Mutations in a minibinder against lysozyme

The target is lysozyme, with the sequence: MALDTTQTGAIAPAFALLPAKMAGKRATVMLLAIGLQESRLQFRRQIGGPARGLWQFEQAGGVRGVLTHPASRPHALEVCAARDVEPTAPAVYEALERDDVLAAAFARLLLWTDPKPLPALGQVQDAWDLYARVWRPGKPHPQTWEAIYAQALAAVQ

The starting binder has the sequence: MRELSDEEGRRLVARLEAGEPLSVEDLLRLAAWLGAQGPSASWRTMFRYRRRLLESLDDPESRRLAQEPFLRFADRYADARER

The predicted pose of the binder on its target:
């Protein structure tokens, strides 16, 4: 349910707004795994905290990072134009709770800010390392990652 | 390299808004003129012009060239609001 719905309703439409080289199964697996880890692909508002959307962005963190990093900024501006959202951190942050396509595009662009290529399918430890480095979760739960990654990988094969 | 005057730009915008066909050359010159507008210009208006302009271009290279000025405008728009 959530894996299929997120792929067809959010990730694929988001990739259509980005250069083709940012799309593909490696990117899809990462977004599904991170989304499962961050929100179970179900929750768009952090209870008692500032994170918003399926990938749990914060305004001064990931949102501002995507809008300001040289590698992601031009693409973020295009995505904002396509989604009819002002290209500012407050406006994007407010829209993330209600626009899964915008959220998926920003999640992909956040990964794009990292200099290493995306892990090949099945490289579960490399995938964790990328996620942890880029999202920098306050309380990392690596013990759940293997099962989450397996679900994400099965969904794209 | 000669850019559109403000008078010429306003005329081309009026034609674009009216649904009149514009040449690829005129569309690219219009994109440059629109992209040079100041950051106080309405985001919604610029997005609408960008969309109509891109809908009038079929060639991928022309579409890429037309988008560059709007990226520059969007950058200045965002910078003006981050202060």
């Amino acid at each position: 349910m959530a894996l299929d719905t997120t792929q067809t309703g959010a990730i694929a439409p988001a990739f259509a707004l980005l250069p083709a080289k940012m799309a593909g199964k490696r990117a899809t697996v990462m977004l599904l795994a991170i989304g499962l880890q961050e929100s179970r692909l179900q929750f768009r508002r952090q209870i008692g905290g500032p994170a918003r959307g399926l990938w749990q962005f914060e305004q001064a963190g990931g949102v501002r990072g995507v809008l300001t990093h040289p590698a992601s900024r031009p693409h973020a501006l295009e995505v904002c134009a396509a989604r009819d959202v002002e290209p500012t951190a407050p406006a994007v942050y407010e829209a993330l709770e209600r626009d899964d396509v915008l959220a998926a595009a920003f999640a992909r662009l956040l990964l794009w800010t990292d200099p290493k290529p995306l892990p090949a399918l099945g490289q579960v430890q490399d995938a964790w390392d990328l996620y942890a480095r880029v999202w920098r979760p306050g309380k990392p739960h690596p013990q759940t990652w293997e099962a989450i990654y397996a679900q994400a990988l099965a969904a794209v094969q | 390299m000669r850019e559109l005057s403000d008078e010429e730009g306003r005329r081309l915008v009026a034609r674009l808004e009216a649904g009149e066909p514009l040449s690829v050359e005129d569309l690219l010159r219009l994109a440059a003129w629109l992209g040079a507008q100041g950051p106080s210009a309405s985001w919604r208006t610029m997005f609408r012009y960008r969309r109509r302009l891109l809908e009038s271009l079929d060639d991928p290279e022309s579409r890429r060239l037309a988008q560059e000025p709007f990226l520059r405008f969007a950058d200045r728009y965002a910078d003006a609001r981050e202060r």

All structures and effects on binding described here are computed, not measured.

Trial 1 makes the binder mutations Arg44Lys + Tyr77Lys. Arg44 forms a salt bridge with target Asp84, while Tyr77 lies against target Glu86 and Pro87 and hydrogen bonds to the glutamate. With both changes made, binding would probably be compromised, so the starting design remains the running best. The model finds no reliable placement for the variant. Lysine keeps the charge at position 44 but cannot replace a flat ring at 77, making the tyrosine the likelier loss.

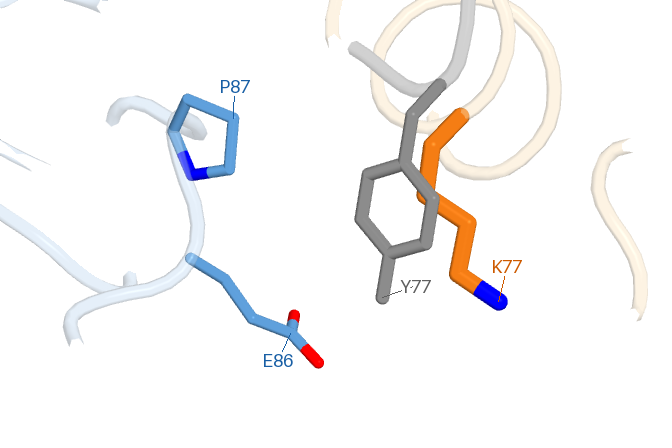
Tyr77Lys beside target Glu86 and Pro87, with the old side chain gray, the new one orange and the target's residues blue. Here and below, any dashes link polar atoms that lie close in one sampled model; the discussion ignores those that don't recur across predictions.

Trial 2 is Arg44Glu + Leu71Ile, which reverses the charge facing target Asp84 and reshapes a leucine resting on target Pro74 and Leu77. Per the model, binding moves neither appreciably up nor down, and neither mutation is kept. Glu44 has no stable partner, and Ile71 meets target Leu77 and Glu78. Binder Phe47 gains contact with target Asp84, while binder Arg50 trades its bridge to target Glu78 for contact with Ala81. The new packing may offset the lost charge pairs.

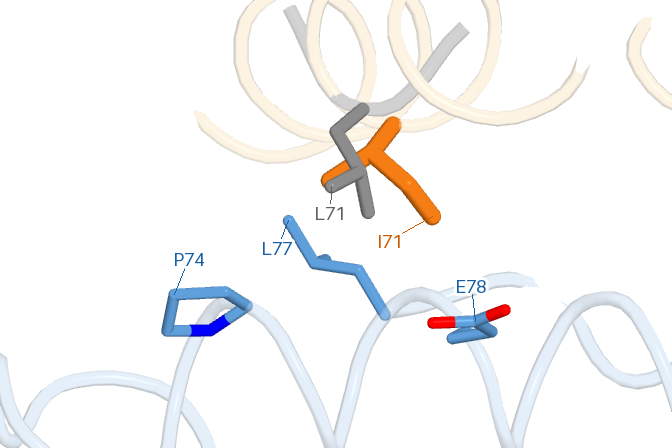
Leu71Ile beside target Pro74, Leu77 and Glu78.

Trial 3, Asp75Thr + Asp79Arg, replaces two aspartates that pair with target Arg73, to which Asp75 also makes a backbone hydrogen bond. In this variant, the predicted bond with the target is weaker than in the running best. No dependable complex emerges, plausibly because Arg73 would lose two acidic partners and face a like charge.

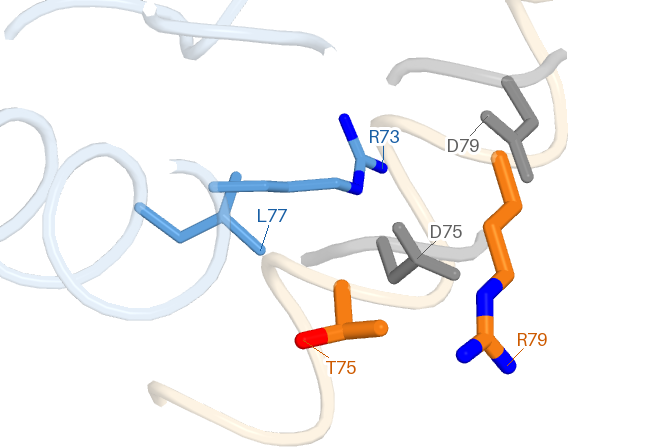
Asp75Thr + Asp79Arg beside target Arg73 and Leu77.

Trial 4 is Arg50Glu + Asp79Gln. Arg50 bridges to target Glu78, and Asp79 to target Arg73. The prediction for the pair: essentially no change in binding, and the running best stays. The binder sits differently, however, with Glu50 pairing with target Arg73 and touching Leu77, and Gln79 making no lasting contact. The target arginine seems to find a substitute acid, so the result says little about either mutation in the original orientation.

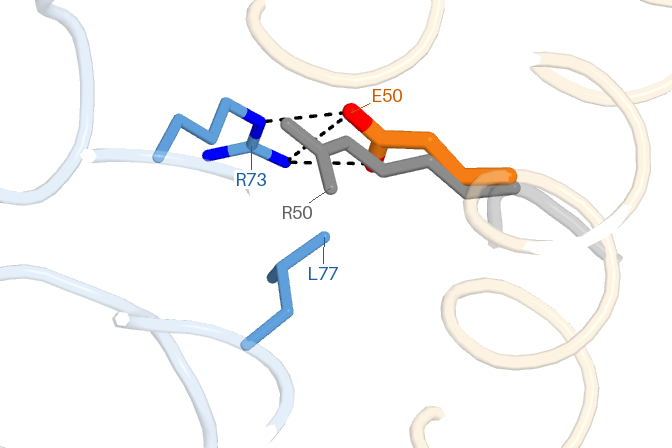
Arg50Glu beside target Arg73 and Leu77, with the old binder laid onto the new pose.

Trial 5 combines Trp43Ile + Arg50Tyr. Trp43 covers target Ala81, Glu86 and Pro87, and Arg50 pairs with target Glu78. The variant shows poorer predicted binding, and its position on the target is uncertain. Isoleucine lacks the broad face of an indole and tyrosine lacks a positive charge, so either could be responsible.

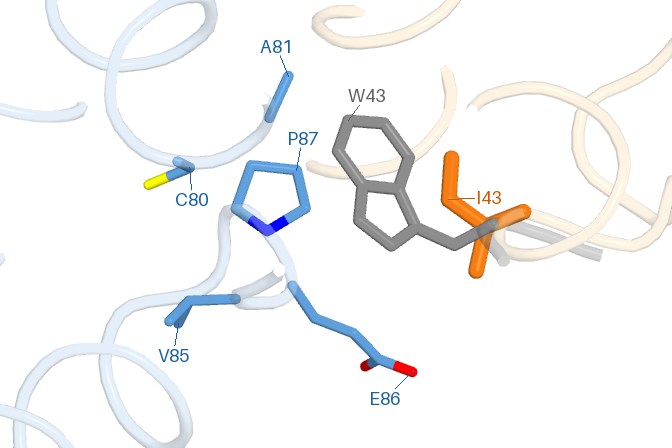
Trp43Ile beside target Ala81, Glu86 and Pro87, with the variant laid onto the earlier pose.

Trial 6, Asp75Met + Asp79Arg, again alters the aspartates that hold target Arg73. If these mutations were made, binding would probably suffer. New contacts cannot be assigned. As in trial 3, a neutral residue at 75 accompanies a basic one at 79, which suggests a shared electrostatic cause.

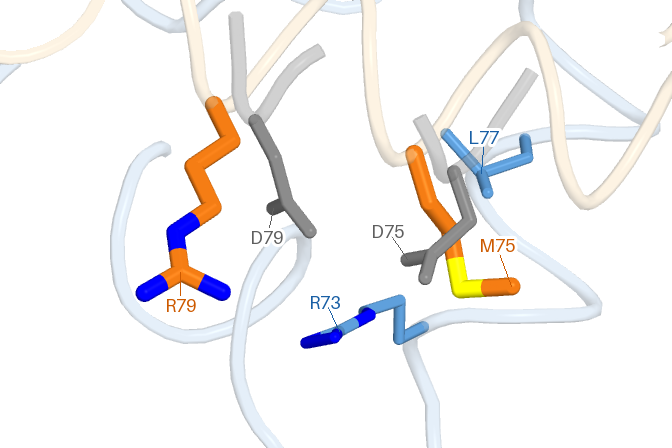
Asp75Met + Asp79Arg beside target Arg73 and Leu77.

Trial 7 is Tyr77Arg + Glu82Tyr. Tyr77 rests on target Glu86 and Pro87, and Glu82 is another acidic partner of target Arg73. Modelled binding moves downward relative to the running best, with no well-defined complex. An arginine could in principle pair with target Glu86, but that apparently does not make up for removing both the ring at 77 and the acid at 82.

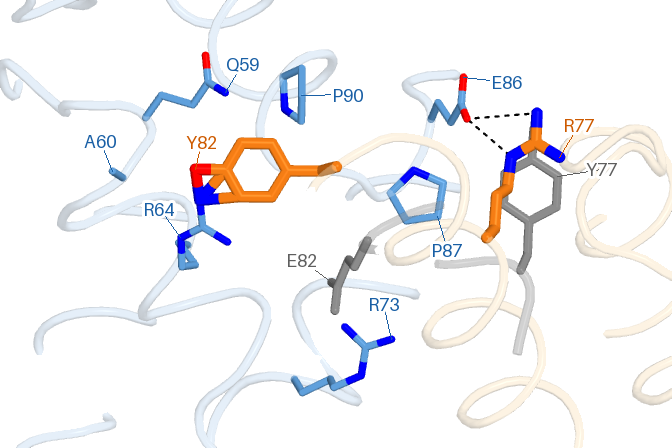
Tyr77Arg + Glu82Tyr among target residues including Arg64, Arg73, Glu86 and Pro87.

Trial 8 makes Ala78Glu + Glu82Asp. The methyl group of binder Ala78 touches target Pro87, while Glu82 reaches target Arg73. The variant is expected to hold the target more weakly than the running best does, and its geometry is unresolved. A carboxylate may be poorly suited to the proline ring, or the shorter acid at 82 may fall short of the arginine.

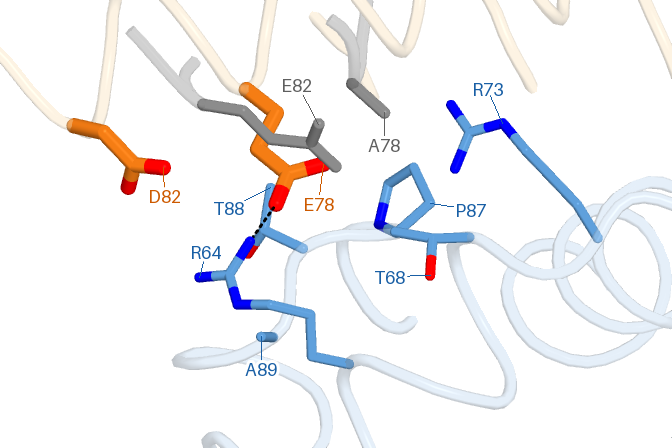
Ala78Glu + Glu82Asp among target residues including Arg73, Pro87 and Thr88.

Trial 9, Tyr77Ser + Glu82Arg, changes the ring on target Glu86 and Pro87 together with an acid paired to target Arg73. The computed verdict: a worse binder, without a trustworthy arrangement on the target. Serine is probably too small to cover the tyrosine's patch, and Arg82 may repel the target arginine.

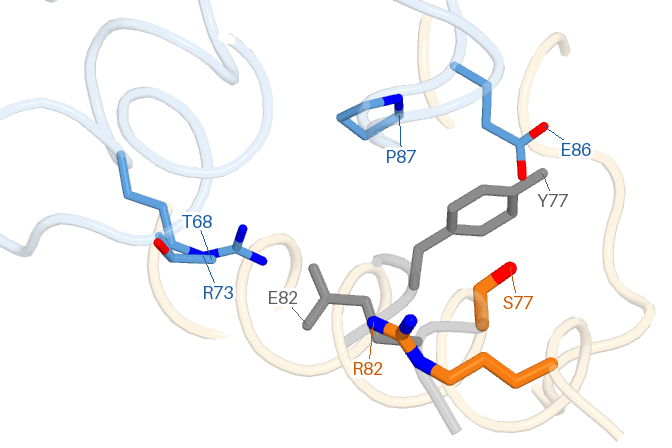
Tyr77Ser + Glu82Arg beside target Thr68, Arg73, Glu86 and Pro87.

Trial 10 is Phe47Tyr + Arg81Thr. Phe47 lies on target Ala81 and Ala82, and binder Arg81 leans on target Thr88. The variant shows poorer modelled binding and yields no dependable contacts. An added hydroxyl may be awkward beside the alanines, or threonine may lack the reach to meet the target loop.

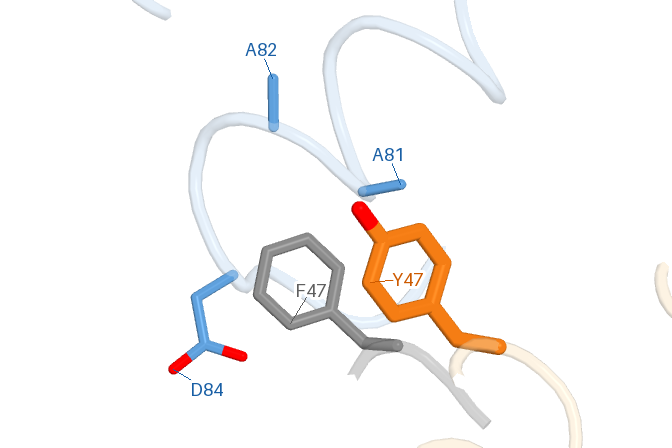
Phe47Tyr beside target Ala81, Ala82 and Asp84.

Trial 11 pairs Gln67Leu + Glu82Asp. Gln67 only grazes target Glu78, whereas Glu82 forms a salt bridge with target Arg73. Making both changes would probably impair binding, and the model cannot place the variant with assurance. Glu82Asp also features in trial 8, which casts suspicion on the shortened acid, though it is never tested alone.

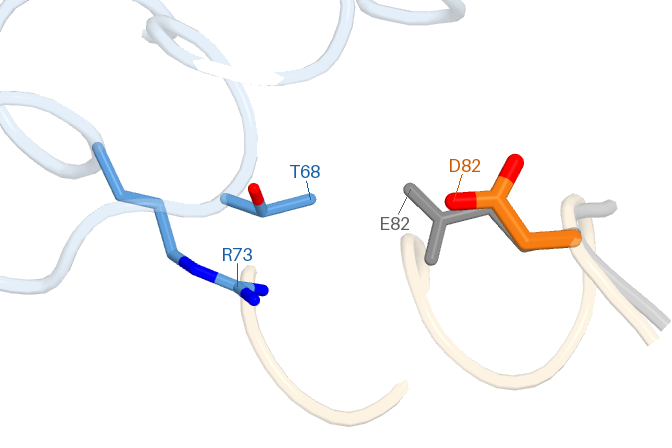
Glu82Asp beside target Thr68 and Arg73.

Trial 12, Trp43Pro + Phe47Ala, replaces the aromatic residues that together cover target Ala81, Ala82, Glu86 and Pro87. Per the model, binding declines, and no clear binding mode remains. Much nonpolar surface is removed, and proline may also disturb the binder's third helix.

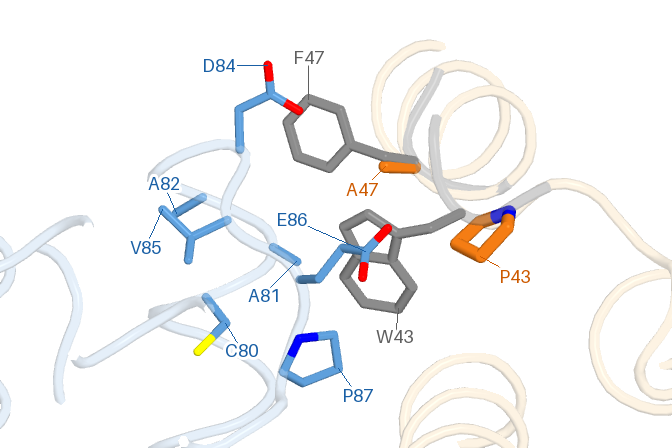
Trp43Pro + Phe47Ala beside target Ala81, Ala82, Glu86 and Pro87, with the variant laid onto the earlier pose.

Trial 13 is Gln67Ser + Tyr77Trp. Gln67 brushes target Glu78, and Tyr77 both hydrogen bonds to target Glu86 and lies against Pro87. In this variant, the predicted association is weaker than in the running best, and its structure is in doubt. Tryptophan is aromatic but larger and without a hydroxyl. Taken with the lysine, arginine and serine variants, this suggests a preference for tyrosine itself, although each carries a second mutation.

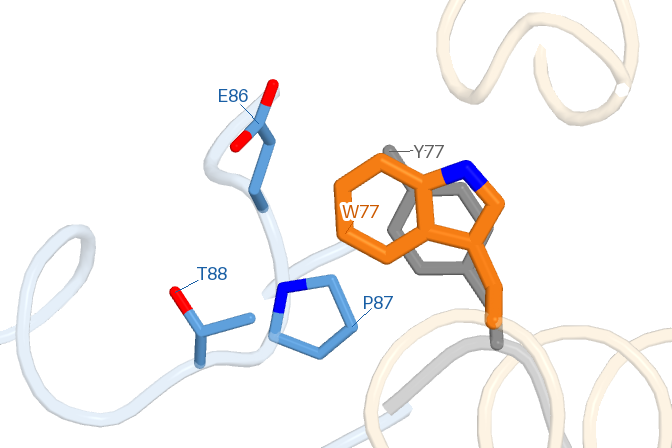
Tyr77Trp beside target Glu86, Pro87 and Thr88.

Trial 14, Gln67Phe + Asp79Ser, alters the glancing contact with target Glu78 and a salt bridge to target Arg73. The model's assessment: a poorer binder, with no settled placement. A phenyl ring offers the glutamate no complementary charge, and, unlike in trial 4, no new acid is supplied that might stand in for Asp79.

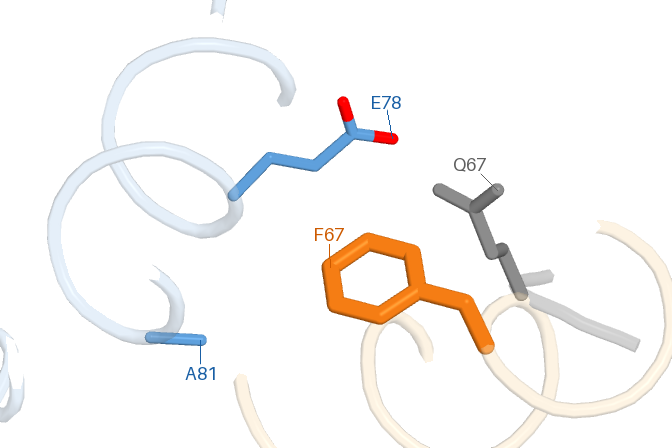
Gln67Phe beside target Glu78 and Ala81.

Trial 15 is Trp43Tyr + Ala78Leu. Trp43 spans target Ala81, Glu86 and Pro87, and Ala78 touches the same proline. The variant shows better predicted binding and becomes the running best. Tyr43 retains target Glu86 and Pro87, while Leu78 extends to target Leu67, Arg73 and Thr88. Binder Leu71 loses touch with target Pro74. The leucine's wider reach may outweigh the smaller ring at 43, but the two effects cannot be separated.

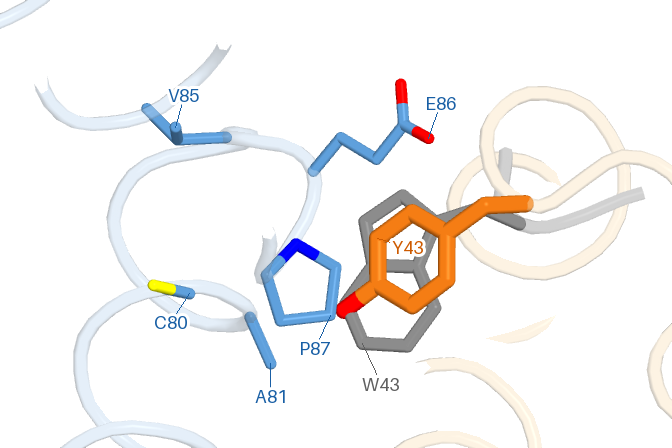
Trp43Tyr beside target Cys80, Ala81, Val85, Glu86 and Pro87.

Trial 16 applies Tyr43Trp + Phe47Gly to that design, in which Tyr43 rests on target Glu86 and Pro87, and Phe47 on target Ala81 and Asp84. With these mutations, binding would probably improve, and both are carried forward. Trp43 covers target Ala81, Val85, Glu86 and Pro87 and hydrogen bonds to the Val85 backbone. Gly47 has no persistent contact, but binder Arg50 now meets target Ala81, and binder Arg81 bridges to target Glu86. Removing the phenyl ring may let the indole settle more closely. If so, the proline is the likelier problem in trial 12.

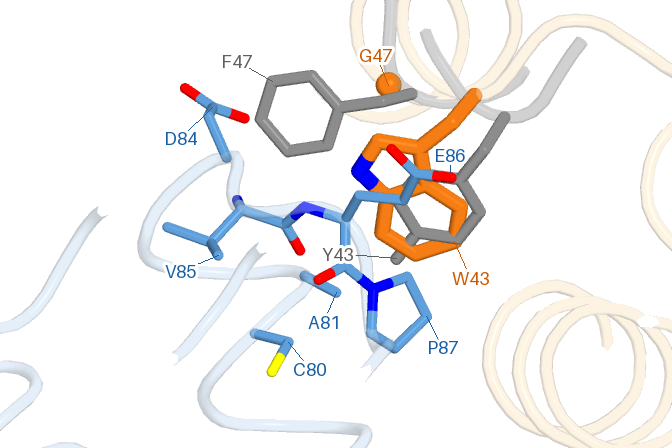
Tyr43Trp + Phe47Gly beside target Ala81, Asp84, Val85, Glu86 and Pro87.

Trial 17 is Gln67Arg + Leu78Ala. Binder Gln67 scarcely reaches target Glu78, and binder Leu78 contacts target Leu67, Arg73 and Thr88. Modelled binding moves sharply upward, making this the running best. Arg67 lies along target Glu78 and forms a salt bridge with it, and Ala78 returns to target Pro87. Binder Trp43 exchanges packing against target Val85 for Cys80, binder Arg44 takes over from Arg51 as the partner of target Asp84, and binder Arg50 leaves target Ala81. The new charge pair is an attractive explanation, since leucine, serine and phenylalanine at 67 cannot form it, but the smaller residue at 78 may also help the helices seat.

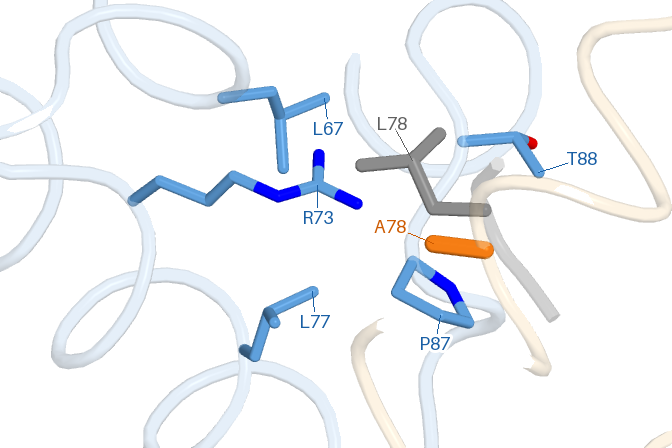
Leu78Ala beside target Leu67, Arg73, Leu77, Pro87 and Thr88.

Trial 18 is Gly47Trp + Leu71Glu. Gly47 lies just within reach of target Ala81, and Leu71 sits against target Pro74 and Glu78. In this variant, the predicted bond with the target is far weaker than in the running best, and neither mutation is kept. No credible complex is obtained. Tryptophan may crowd the close approach at 47, while glutamate would replace a nonpolar contact with a negative charge beside target Glu78.

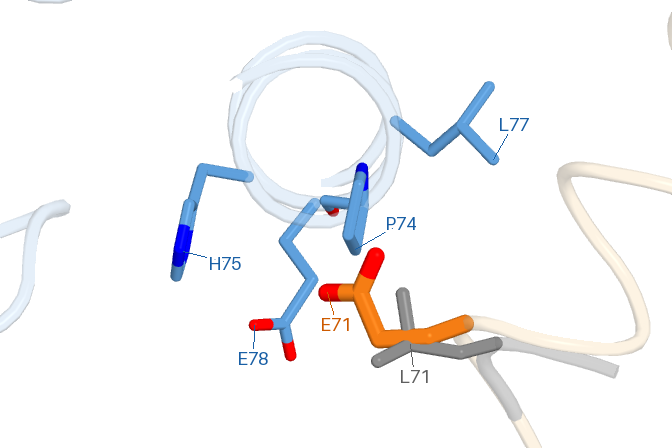
Leu71Glu beside target Pro74, His75, Leu77 and Glu78, with the variant laid onto the earlier pose.

The best design overall comes from trial 17. It differs from the start only by Phe47Gly + Gln67Arg, is predicted to bind far better, and has a confidently modelled interface.

Its sequence is: MRELSDEEGRRLVARLEAGEPLSVEDLLRLAAWLGAQGPSASWRTMGRYRRRLLESLDDPESRRLAREPFLRFADRYADARER

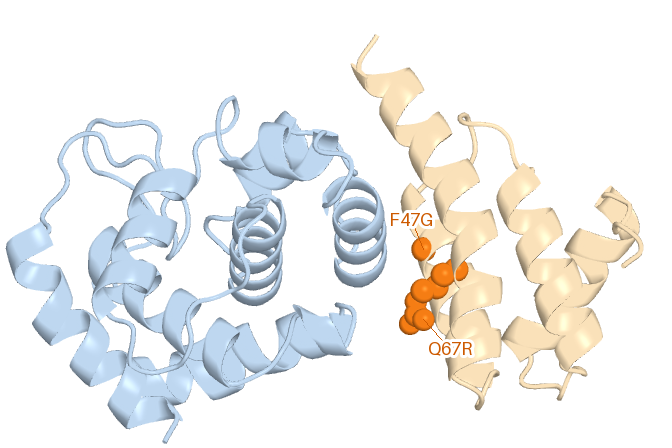
The whole final complex, with the target pale blue, the binder pale orange and the side chains that differ from the start as orange spheres.

The predictions favor a binder whose third and fourth helices cover the target's helical stretch from Arg73 to Ala82 and the loop that follows. Two aromatic residues meet that loop. Binder Trp43 spreads over target Cys80, Ala81, Glu86 and Pro87 and hydrogen bonds to the Val85 backbone, although tyrosine also appears workable there. Binder Tyr77 supplies a ring and a hydrogen bond at target Glu86. Nonpolar binder residues Phe70, Leu71 and Ala74 meet target Ala81, Pro74 and Leu77 respectively. Binder position 78 accommodates alanine or leucine, with alanine in the best design, and glycine suffices at 47.

Around this packing, the predictions favor complementary charges: binder arginines at 50 and 67 for target Glu78, and binder aspartates at 75 and 79 for target Arg73. Binder Arg44 pairs with target Asp84 but seems more dispensable, and binder Arg81 rests on target Thr88. Because the mutations come in pairs, the cautions are inferences. They argue against replacing Tyr77, putting a nonaromatic residue at 43, introducing acids at 71 or 78, enlarging 47 beyond phenylalanine, and shortening, removing or reversing the acids around target Arg73 without supplying another.